# Reshaping an antibody against chorismate mutase

The starting design was an antibody Fv that sat across the loops, strands and a helical stretch of AroH, the chorismate mutase of Bacillus subtilis.

Target: MMIRGIRGATTVERDTEEEILQKTKQLLEKIIEENHTKPEDVVQMLLSATPDLHAVFPAKAVRELSGWQYVPVTCMQEMDVTGGLKKCIRVMMTVQTDVPQDQIRHVYLEKVVVLRPDLSLTKNTEL

Starting design: VH: QITLKESGPTLVKPTQTLTLTCTFSGFSFFDELIALSWIRQPPGKALEWLASIREDDGKFYNPSLKSRLTVTKDTSKNQVVLTMTNMDPVDTATYYCARMTIDGFDYWGQGTLVTVSS VL: DIQMTQSPSSLSTSVGDRVTITCRASQDISYFLAWYQQKPGKAPKLLIYDVSDLQSGVASRFSGSGSGTDFTFTISSLQPEDVATYFCQQYLDVPQTFGQGTKLEIK

This is the structural model for those sequences.
Amino acid sequence: MMIRGIRGATTVERDTEEEILQKTKQLLEKIIEENHTKPEDVVQMLLSATPDLHAVFPAKAVRELSGWQYVPVTCMQEMDVTGGLKKCIRVMMTVQTDVPQDQIRHVYLEKVVVLRPDLSLTKNTEL
Amino acid sequence: QITLKESGPTLVKPTQTLTLTCTFSGFSFFDELIALSWIRQPPGKALEWLASIREDDGKFYNPSLKSRLTVTKDTSKNQVVLTMTNMDPVDTATYYCARMTIDGFDYWGQGTLVTVSS
Amino acid sequence: DIQMTQSPSSLSTSVGDRVTITCRASQDISYFLAWYQQKPGKAPKLLIYDVSDLQSGVASRFSGSGSGTDFTFTISSLQPEDVATYFCQQYLDVPQTFGQGTKLEIK
């Protein structure tokens, strides 16, 4: 068993509770599917939002995942650096797994896919 | 504050290899969701995206030109380098370095005109 | 590849007039559309992203609308410094592609 980080990111079109929760949930569900993640193997989950998102904590979306009530989740604001992204939600999930570091499946959805054309391949191939 | 500057030869002969350097400053090239990109514009014509490189060394190329293009970076010098092989007069254009984000190309260099002629 | 078609190719009008430029994508690009201004001898400048969102520092007389395949760029009251070529760009899919541009002149 090794400890690995799983990264993900997504975006919203509008700063609304409905869209933030929907997009965050979709991101988390895709990470779980791609990595076969079990809640008991998750050490922690960190979620960030860019400074332009105000409507809700993205972490509230974790409450919509059955069986994830004991996973510690913290929300934070992404640093407001020069040239930083807008309307972006990111996740870092720390997991216990047997998967080698270079085989972890990071997940990028919505607008962020334009920077990751390498991830548009089949489910078992990233490139 | 964010600046990008292209440098390299302004005249290249047919069949030669073009090498252009983009030097950047004023932002952290440290986010896997930002790329530096090369875009060209032939005189009087539309812009054409050529190649992009992310901080994590992820690279992607315009499929129509992929066999002729290589993009690399040197983060210690804040530089990105484009190499384009087998230059032809139709490749005469202004070559721009631009910053690619999820919202398009938000900062551009001034560009450098490259003329391909005997 | 997604083709971007602009109309008109050139436009000559007076200071204070409302300017409208259209852009059509060859397939649905949702909201992944940007507008750029390019003055003679200068690099392009991003004005609008996500169809209608103004880039920081861009004058409020510029606006955008549309969705899917049909998009519109508007200058509410033309100023002398707005003489330039304007073009749209889709960034939904690789290769990212640009319109041929609309050259705007003052009478």

All structures and binding changes here were computed from predicted interfaces, not measured. Antibody residues are marked heavy or light and numbered sequentially along each chain; unmarked residues belong to the target.

Heavy Asp31 and heavy Glu32 formed salt bridges with Arg90, and the latter also paired with Arg7. Heavy Leu33, heavy Met100 and heavy Ile102 covered a hydrophobic patch around Leu85, Val112 and Leu115. Heavy Asp103 and light Asp50 shared Lys111, while heavy Arg54 paired with Asp118 beside the like-charged Arg116. Each mutant was built on, and compared with, the best design so far, called the working design.

## 1. Heavy Asp103Ser and light Val94Tyr

With heavy Asp103Ser and light Val94Tyr, the modelled interface deteriorated. The tyrosine added a hydrogen bond to the Val114 backbone, but the serine reduced a salt bridge with Lys111 to a hydrogen bond. Losing that charge pair may have outweighed the addition.

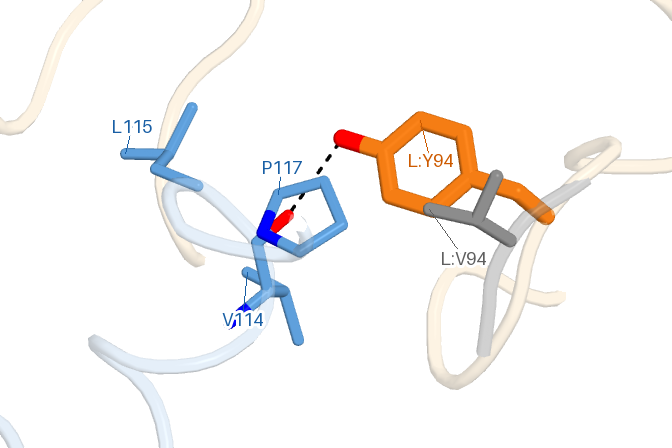
Light Val94Tyr near Val114, Leu115 and Pro117, with the old side chain gray, the new one orange and target residues blue. These views use one predicted model apiece and draw its polar contacts as dashes; the text counts only contacts that most of the models share.

## 2. Heavy Leu33Tyr/Arg54Asp

Heavy Leu33Tyr/Arg54Asp brought a large predicted loss. The antibody could no longer be placed reliably, so the cause is uncertain. Tyrosine may have crowded the leucine's site, and aspartate may have repelled Asp118.

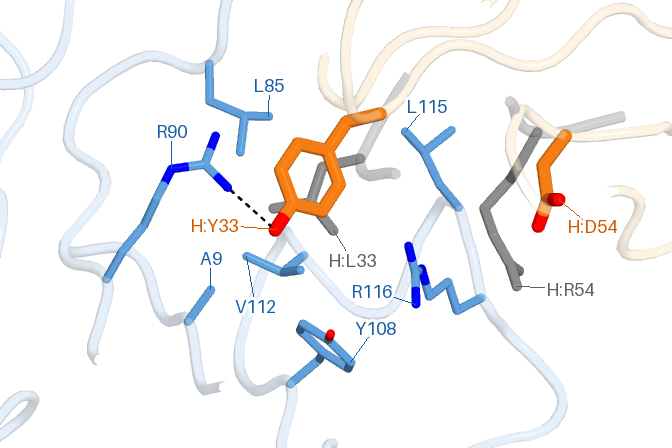
Heavy Leu33Tyr/Arg54Asp with Leu85, Tyr108, Val112, Leu115 and Arg116.

## 3. Heavy Leu33Val/Arg99Leu

The modelled interface deteriorated sharply with heavy Leu33Val/Arg99Leu, and again no dependable pose emerged. Valine has less reach toward the hydrophobic patch, and a leucine side chain cannot reproduce the arginine's hydrogen bond to the Gly83 backbone. Either could have mattered.

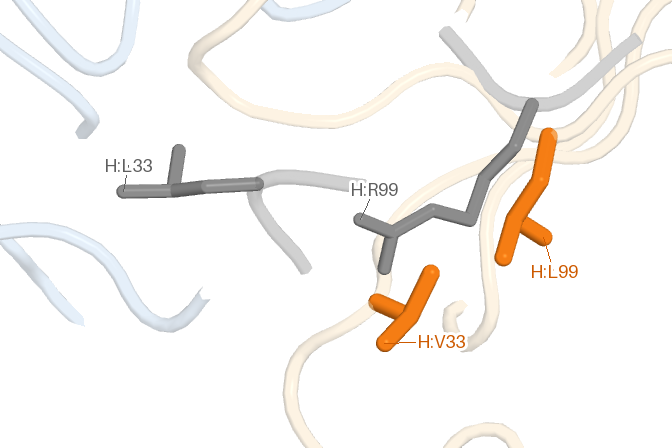
Heavy Leu33Val/Arg99Leu, with the old binder laid onto the new pose and no target residue near enough to draw.

## 4. Heavy Ile102Leu

On its own, heavy Ile102Leu gave a predicted loss. Leucine kept Lys111 and Val112 and also reached Leu85 and Leu115. Elsewhere, heavy Glu32 lost its hydrogen bond to Tyr108, while new salt bridges formed with Arg116 and Lys86. These mixed changes did not clearly explain the result.

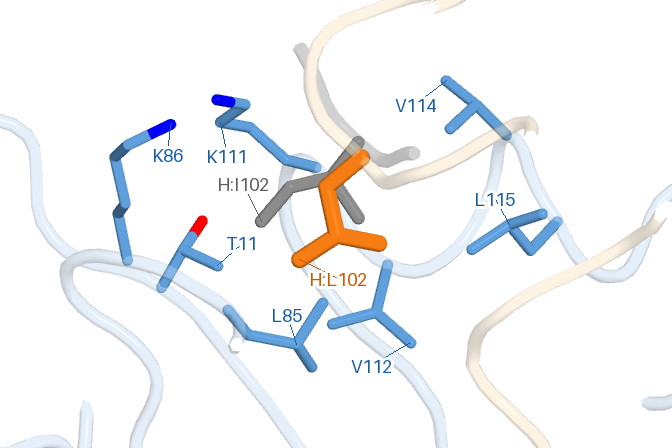
Heavy Ile102Leu among Leu85, Lys111, Val112 and Leu115.

## 5. Heavy Asp31Leu/Arg99Gln and light Tyr31Glu/Asp50Glu

Combining heavy Asp31Leu/Arg99Gln with light Tyr31Glu/Asp50Glu produced a large predicted loss. Arg90 lost its salt bridges to the heavy chain, and light Glu31 gave up the tyrosine's contacts with Glu13 and Lys111. Light Glu50 still paired with Lys111 but lay near Glu13, so poorer charge matching probably contributed.

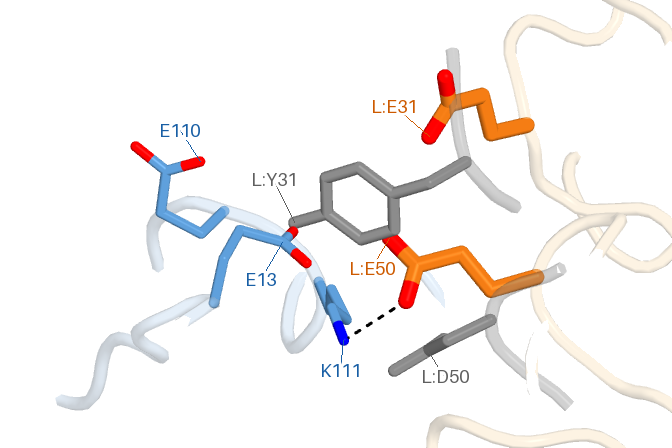
Light Tyr31Glu/Asp50Glu near Glu13, Glu110 and Lys111.

## 6. Light Tyr31Ile/Phe32Tyr

Light Tyr31Ile/Phe32Tyr made the modelled interface deteriorate. Light Tyr32 gained a hydrogen bond to Glu110, but light Ile31 touched only Glu13, where the old ring had also covered Lys111. That cover may have been worth more than the new bond.

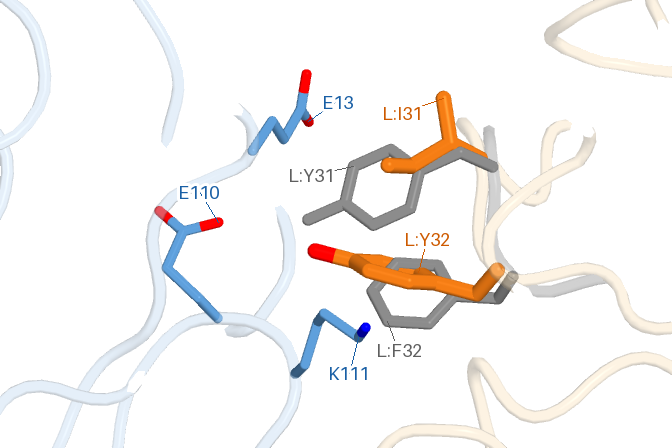
Light Tyr31Ile/Phe32Tyr beside Glu13, Glu110 and Lys111.

## 7. Heavy Ile102Leu and light Phe32Tyr/Leu92Tyr/Val94Tyr

Heavy Ile102Leu with light Phe32Tyr/Leu92Tyr/Val94Tyr yielded a slight predicted gain, and this mutant became the working design. Heavy Leu102 extended its contacts to Leu85, Cys88 and Leu115, and light Tyr32 hydrogen-bonded to Glu110. Light Tyr94 stayed against Pro117, while light Tyr92 found no lasting partner. The leucine had fared worse alone, so the gain seemed to need one or more of the tyrosines.

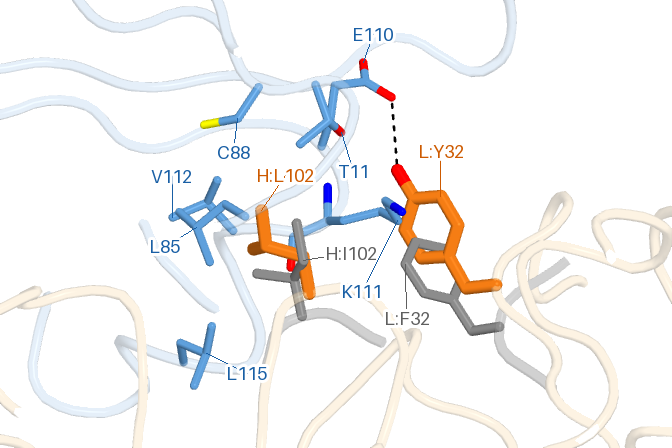
Heavy Ile102Leu and light Phe32Tyr with Leu85, Cys88, Glu110, Lys111 and Leu115.

## 8. Heavy Asp31Gln

Heavy Asp31Gln led to a predicted loss. The neutral amide removed a close approach of like charges at Glu78, but surrendered the Arg90 salt bridge and only grazed Val81, Gly84 and Leu85. The bridge apparently counted for more than the repulsion.

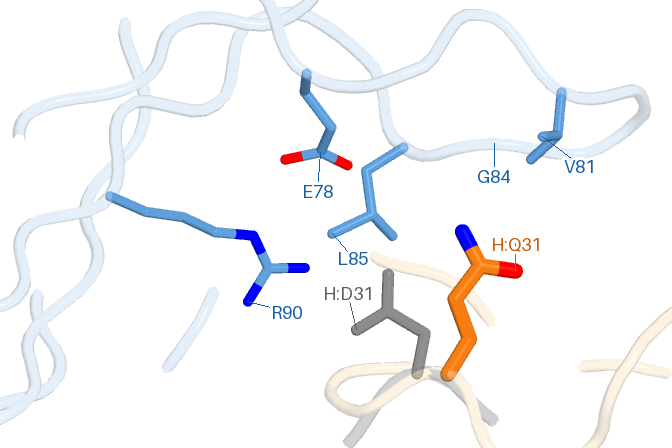
Heavy Asp31Gln near Glu78, Val81, Leu85 and Arg90.

## 9. Heavy Leu102Tyr

With heavy Leu102Tyr the modelled interface improved, and the replacement was carried forward. The antibody shifted, leaving the ring against Leu85 and Leu115, heavy Leu33 against Gly83 and Gly84, and heavy Phe60 against Leu127. Heavy Asp31 left both Glu78 and Arg90. Since tyrosine had fewer partners than leucine, its own contacts did not explain the gain.

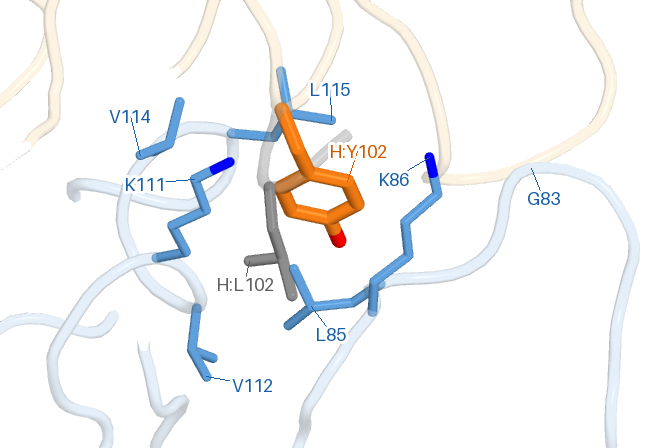
Heavy Leu102Tyr with Leu85, Lys111, Val112 and Leu115.

## 10. Heavy Leu33Met/Met100Val and light Tyr49Asp/Tyr91Glu

Heavy Leu33Met/Met100Val plus light Tyr49Asp/Tyr91Glu caused a large predicted loss. In a shifted pose, heavy Met33 reached a broad surface including Leu85 and Tyr108, and heavy Val100 kept Leu115, but contacts with Leu127 disappeared. The new light-chain acids only brushed the target, so they may have carried the cost of partly buried charge without firm partners.

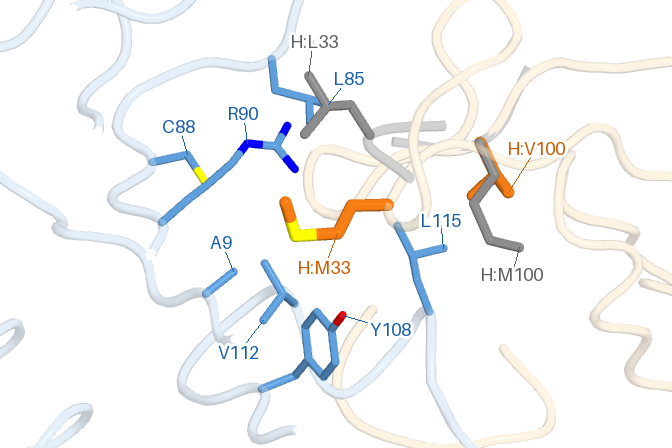
Heavy Leu33Met/Met100Val near Leu85, Tyr108 and Leu115, with the old binder laid onto the new pose.

## 11. Heavy Ala35Val/Arg54Glu/Tyr102Trp and light Tyr32Phe

Under heavy Ala35Val/Arg54Glu/Tyr102Trp and light Tyr32Phe, the modelled interface deteriorated badly. Heavy Glu54 put a negative charge beside Asp118 where a salt bridge had been, and light Phe32 lost the hydrogen bonds to Glu110 and the Lys111 backbone. Both were plausible causes, as heavy Trp102 still met Leu85 and Leu115 and heavy Val35 remained peripheral.

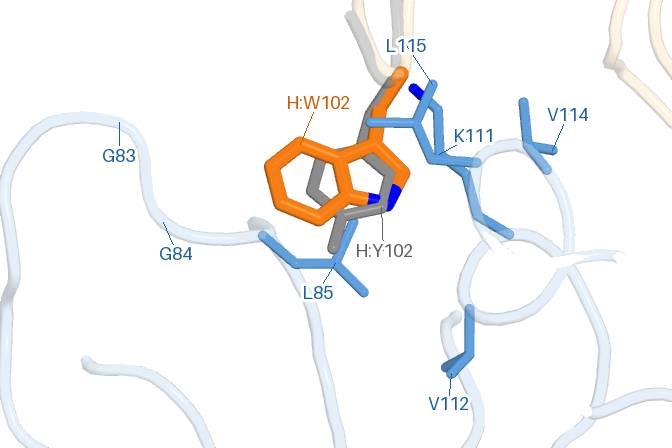
Heavy Tyr102Trp among Leu85, Lys111 and Leu115.

## 12. Heavy Arg54Phe/Gly58Val

Heavy Arg54Phe/Gly58Val delivered a predicted gain and joined the working design. Phenylalanine lay against Leu115 and Arg116, and valine reached Arg116 and Asp118, where glycine had made no stable contact. Added packing and relief from repulsion at Arg116 may have repaid the lost Asp118 salt bridge. The pose also moved, restoring the bridge from heavy Asp31 to Arg90.

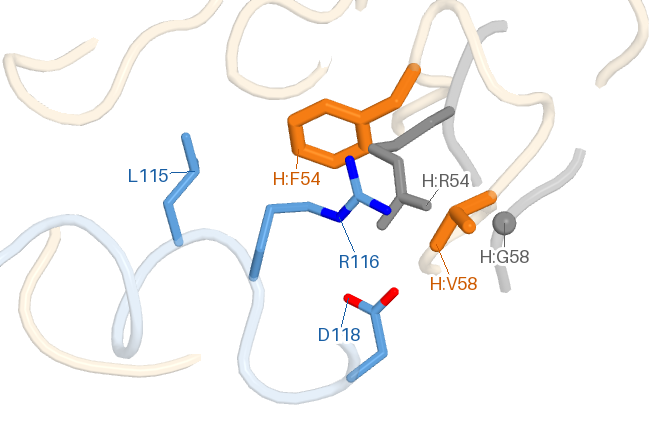
Heavy Arg54Phe/Gly58Val beside Leu115, Arg116 and Asp118.

## 13. Heavy Tyr102Met

Heavy Tyr102Met left the modelled interface about level and was not kept. Methionine retained Thr11, Lys111, Val112 and Leu115, exchanged Leu85 for Cys88, and lost the tyrosine's hydrogen bond to the Lys86 backbone. That bond seemed dispensable when a flexible hydrophobic side chain filled the site.

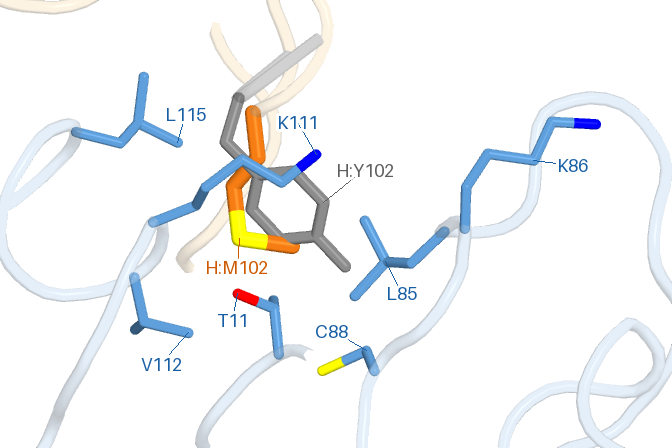
Heavy Tyr102Met with Thr11, Leu85, Lys86, Cys88 and Leu115.

## 14. Heavy Thr101Asn and light Asp93Glu

Heavy Thr101Asn with light Asp93Glu made little predicted difference, so the working design stood. Asparagine rested against Leu85 as threonine had, and the longer acid still only skimmed Val114.

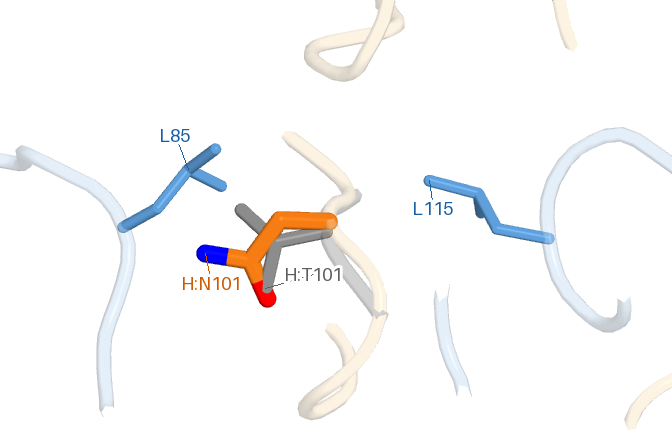
Heavy Thr101Asn near Leu85 and Leu115.

## 15. Heavy Phe54Gln/Val58Ala

For heavy Phe54Gln/Val58Ala, the predicted loss was large. Both side chains still met Arg116, but glutamine lost Leu115 and alanine lost Asp118. The antibody shifted, parting heavy Asp31 from Arg90. Glutamine is also uncharged, which suggested that the earlier gain here involved hydrophobic bulk and not just charge removal.

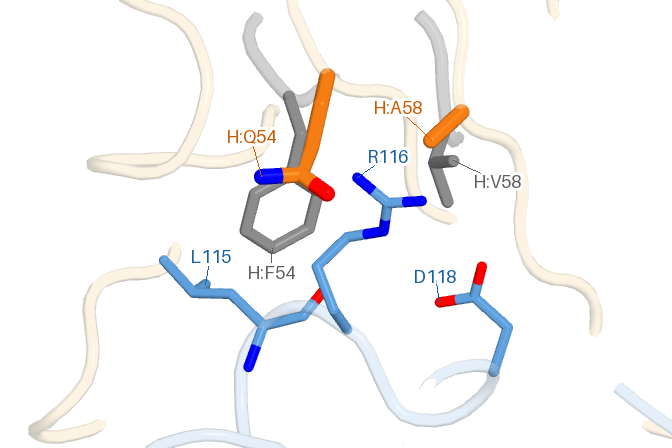
Heavy Phe54Gln/Val58Ala beside Leu115, Arg116 and Asp118.

## 16. Heavy Met100Arg/Thr101Asp/Tyr102Glu and light Ser30Glu

With heavy Met100Arg/Thr101Asp/Tyr102Glu and light Ser30Glu, the modelled interface deteriorated steeply. Heavy Asp101 gained a salt bridge to Lys86, but heavy Glu102 lost Thr11, Val112 and Leu115, and heavy Arg100 set a charged residue against Leu115. Light Glu30 stayed unengaged. Charges probably suited this hydrophobic patch poorly.

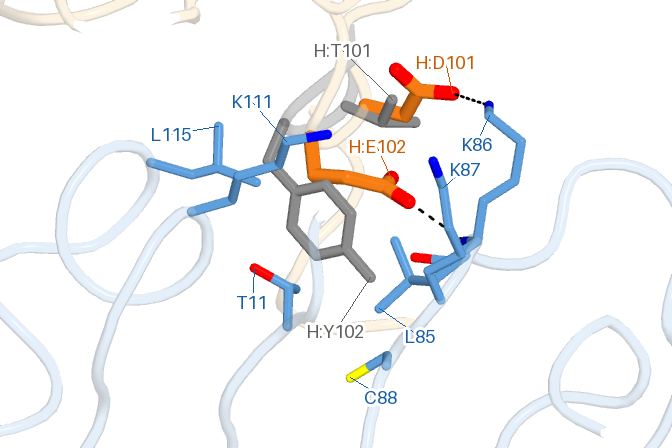
Heavy Thr101Asp/Tyr102Glu with Leu85, Lys86, Lys111 and Leu115.

## What this target wants from a binder

The best design was mutant 12, a large predicted gain over the start, with a confidently modelled interface. It carried heavy Arg54Phe/Gly58Val/Ile102Tyr and light Phe32Tyr/Leu92Tyr/Val94Tyr.

Final design: VH: QITLKESGPTLVKPTQTLTLTCTFSGFSFFDELIALSWIRQPPGKALEWLASIFEDDVKFYNPSLKSRLTVTKDTSKNQVVLTMTNMDPVDTATYYCARMTYDGFDYWGQGTLVTVSS VL: DIQMTQSPSSLSTSVGDRVTITCRASQDISYYLAWYQQKPGKAPKLLIYDVSDLQSGVASRFSGSGSGTDFTFTISSLQPEDVATYFCQQYYDYPQTFGQGTKLEIK

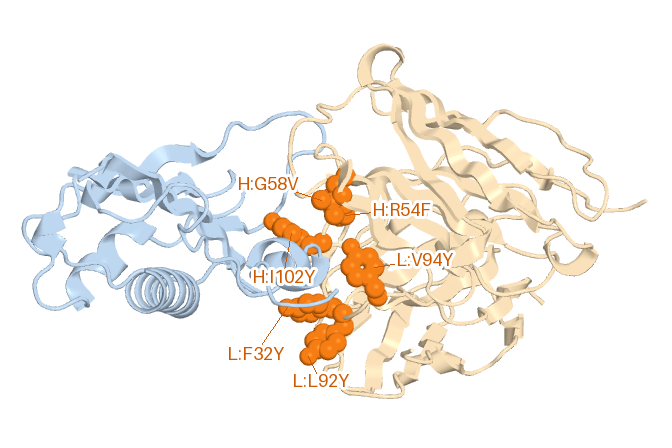
The final complex, with the target pale blue, the binder pale orange and side chains that differ from the start as orange spheres.

The predictions favored a hydrophobic centre over Leu85, Val112 and Leu115, supplied by heavy Leu33, heavy Met100 and tyrosine or methionine at heavy 102. Beside it, they favored nonpolar bulk against Arg116, from heavy Phe54 and heavy Val58 as a pair.

Around that centre, the preferred designs matched acids to the target's bases: heavy Asp31 and heavy Glu32 for Arg90, and heavy Asp103 and light Asp50 for Lys111. Tyrosines at light 31, light 32 and light 94 added packing and hydrogen bonds, though none was tested alone.

The predictions argued against neutralizing heavy Asp31. Less directly, because those replacements came in groups, they also argued against charging the hydrophobic centre, replacing heavy Leu33, or placing an acid at heavy 54 next to Asp118.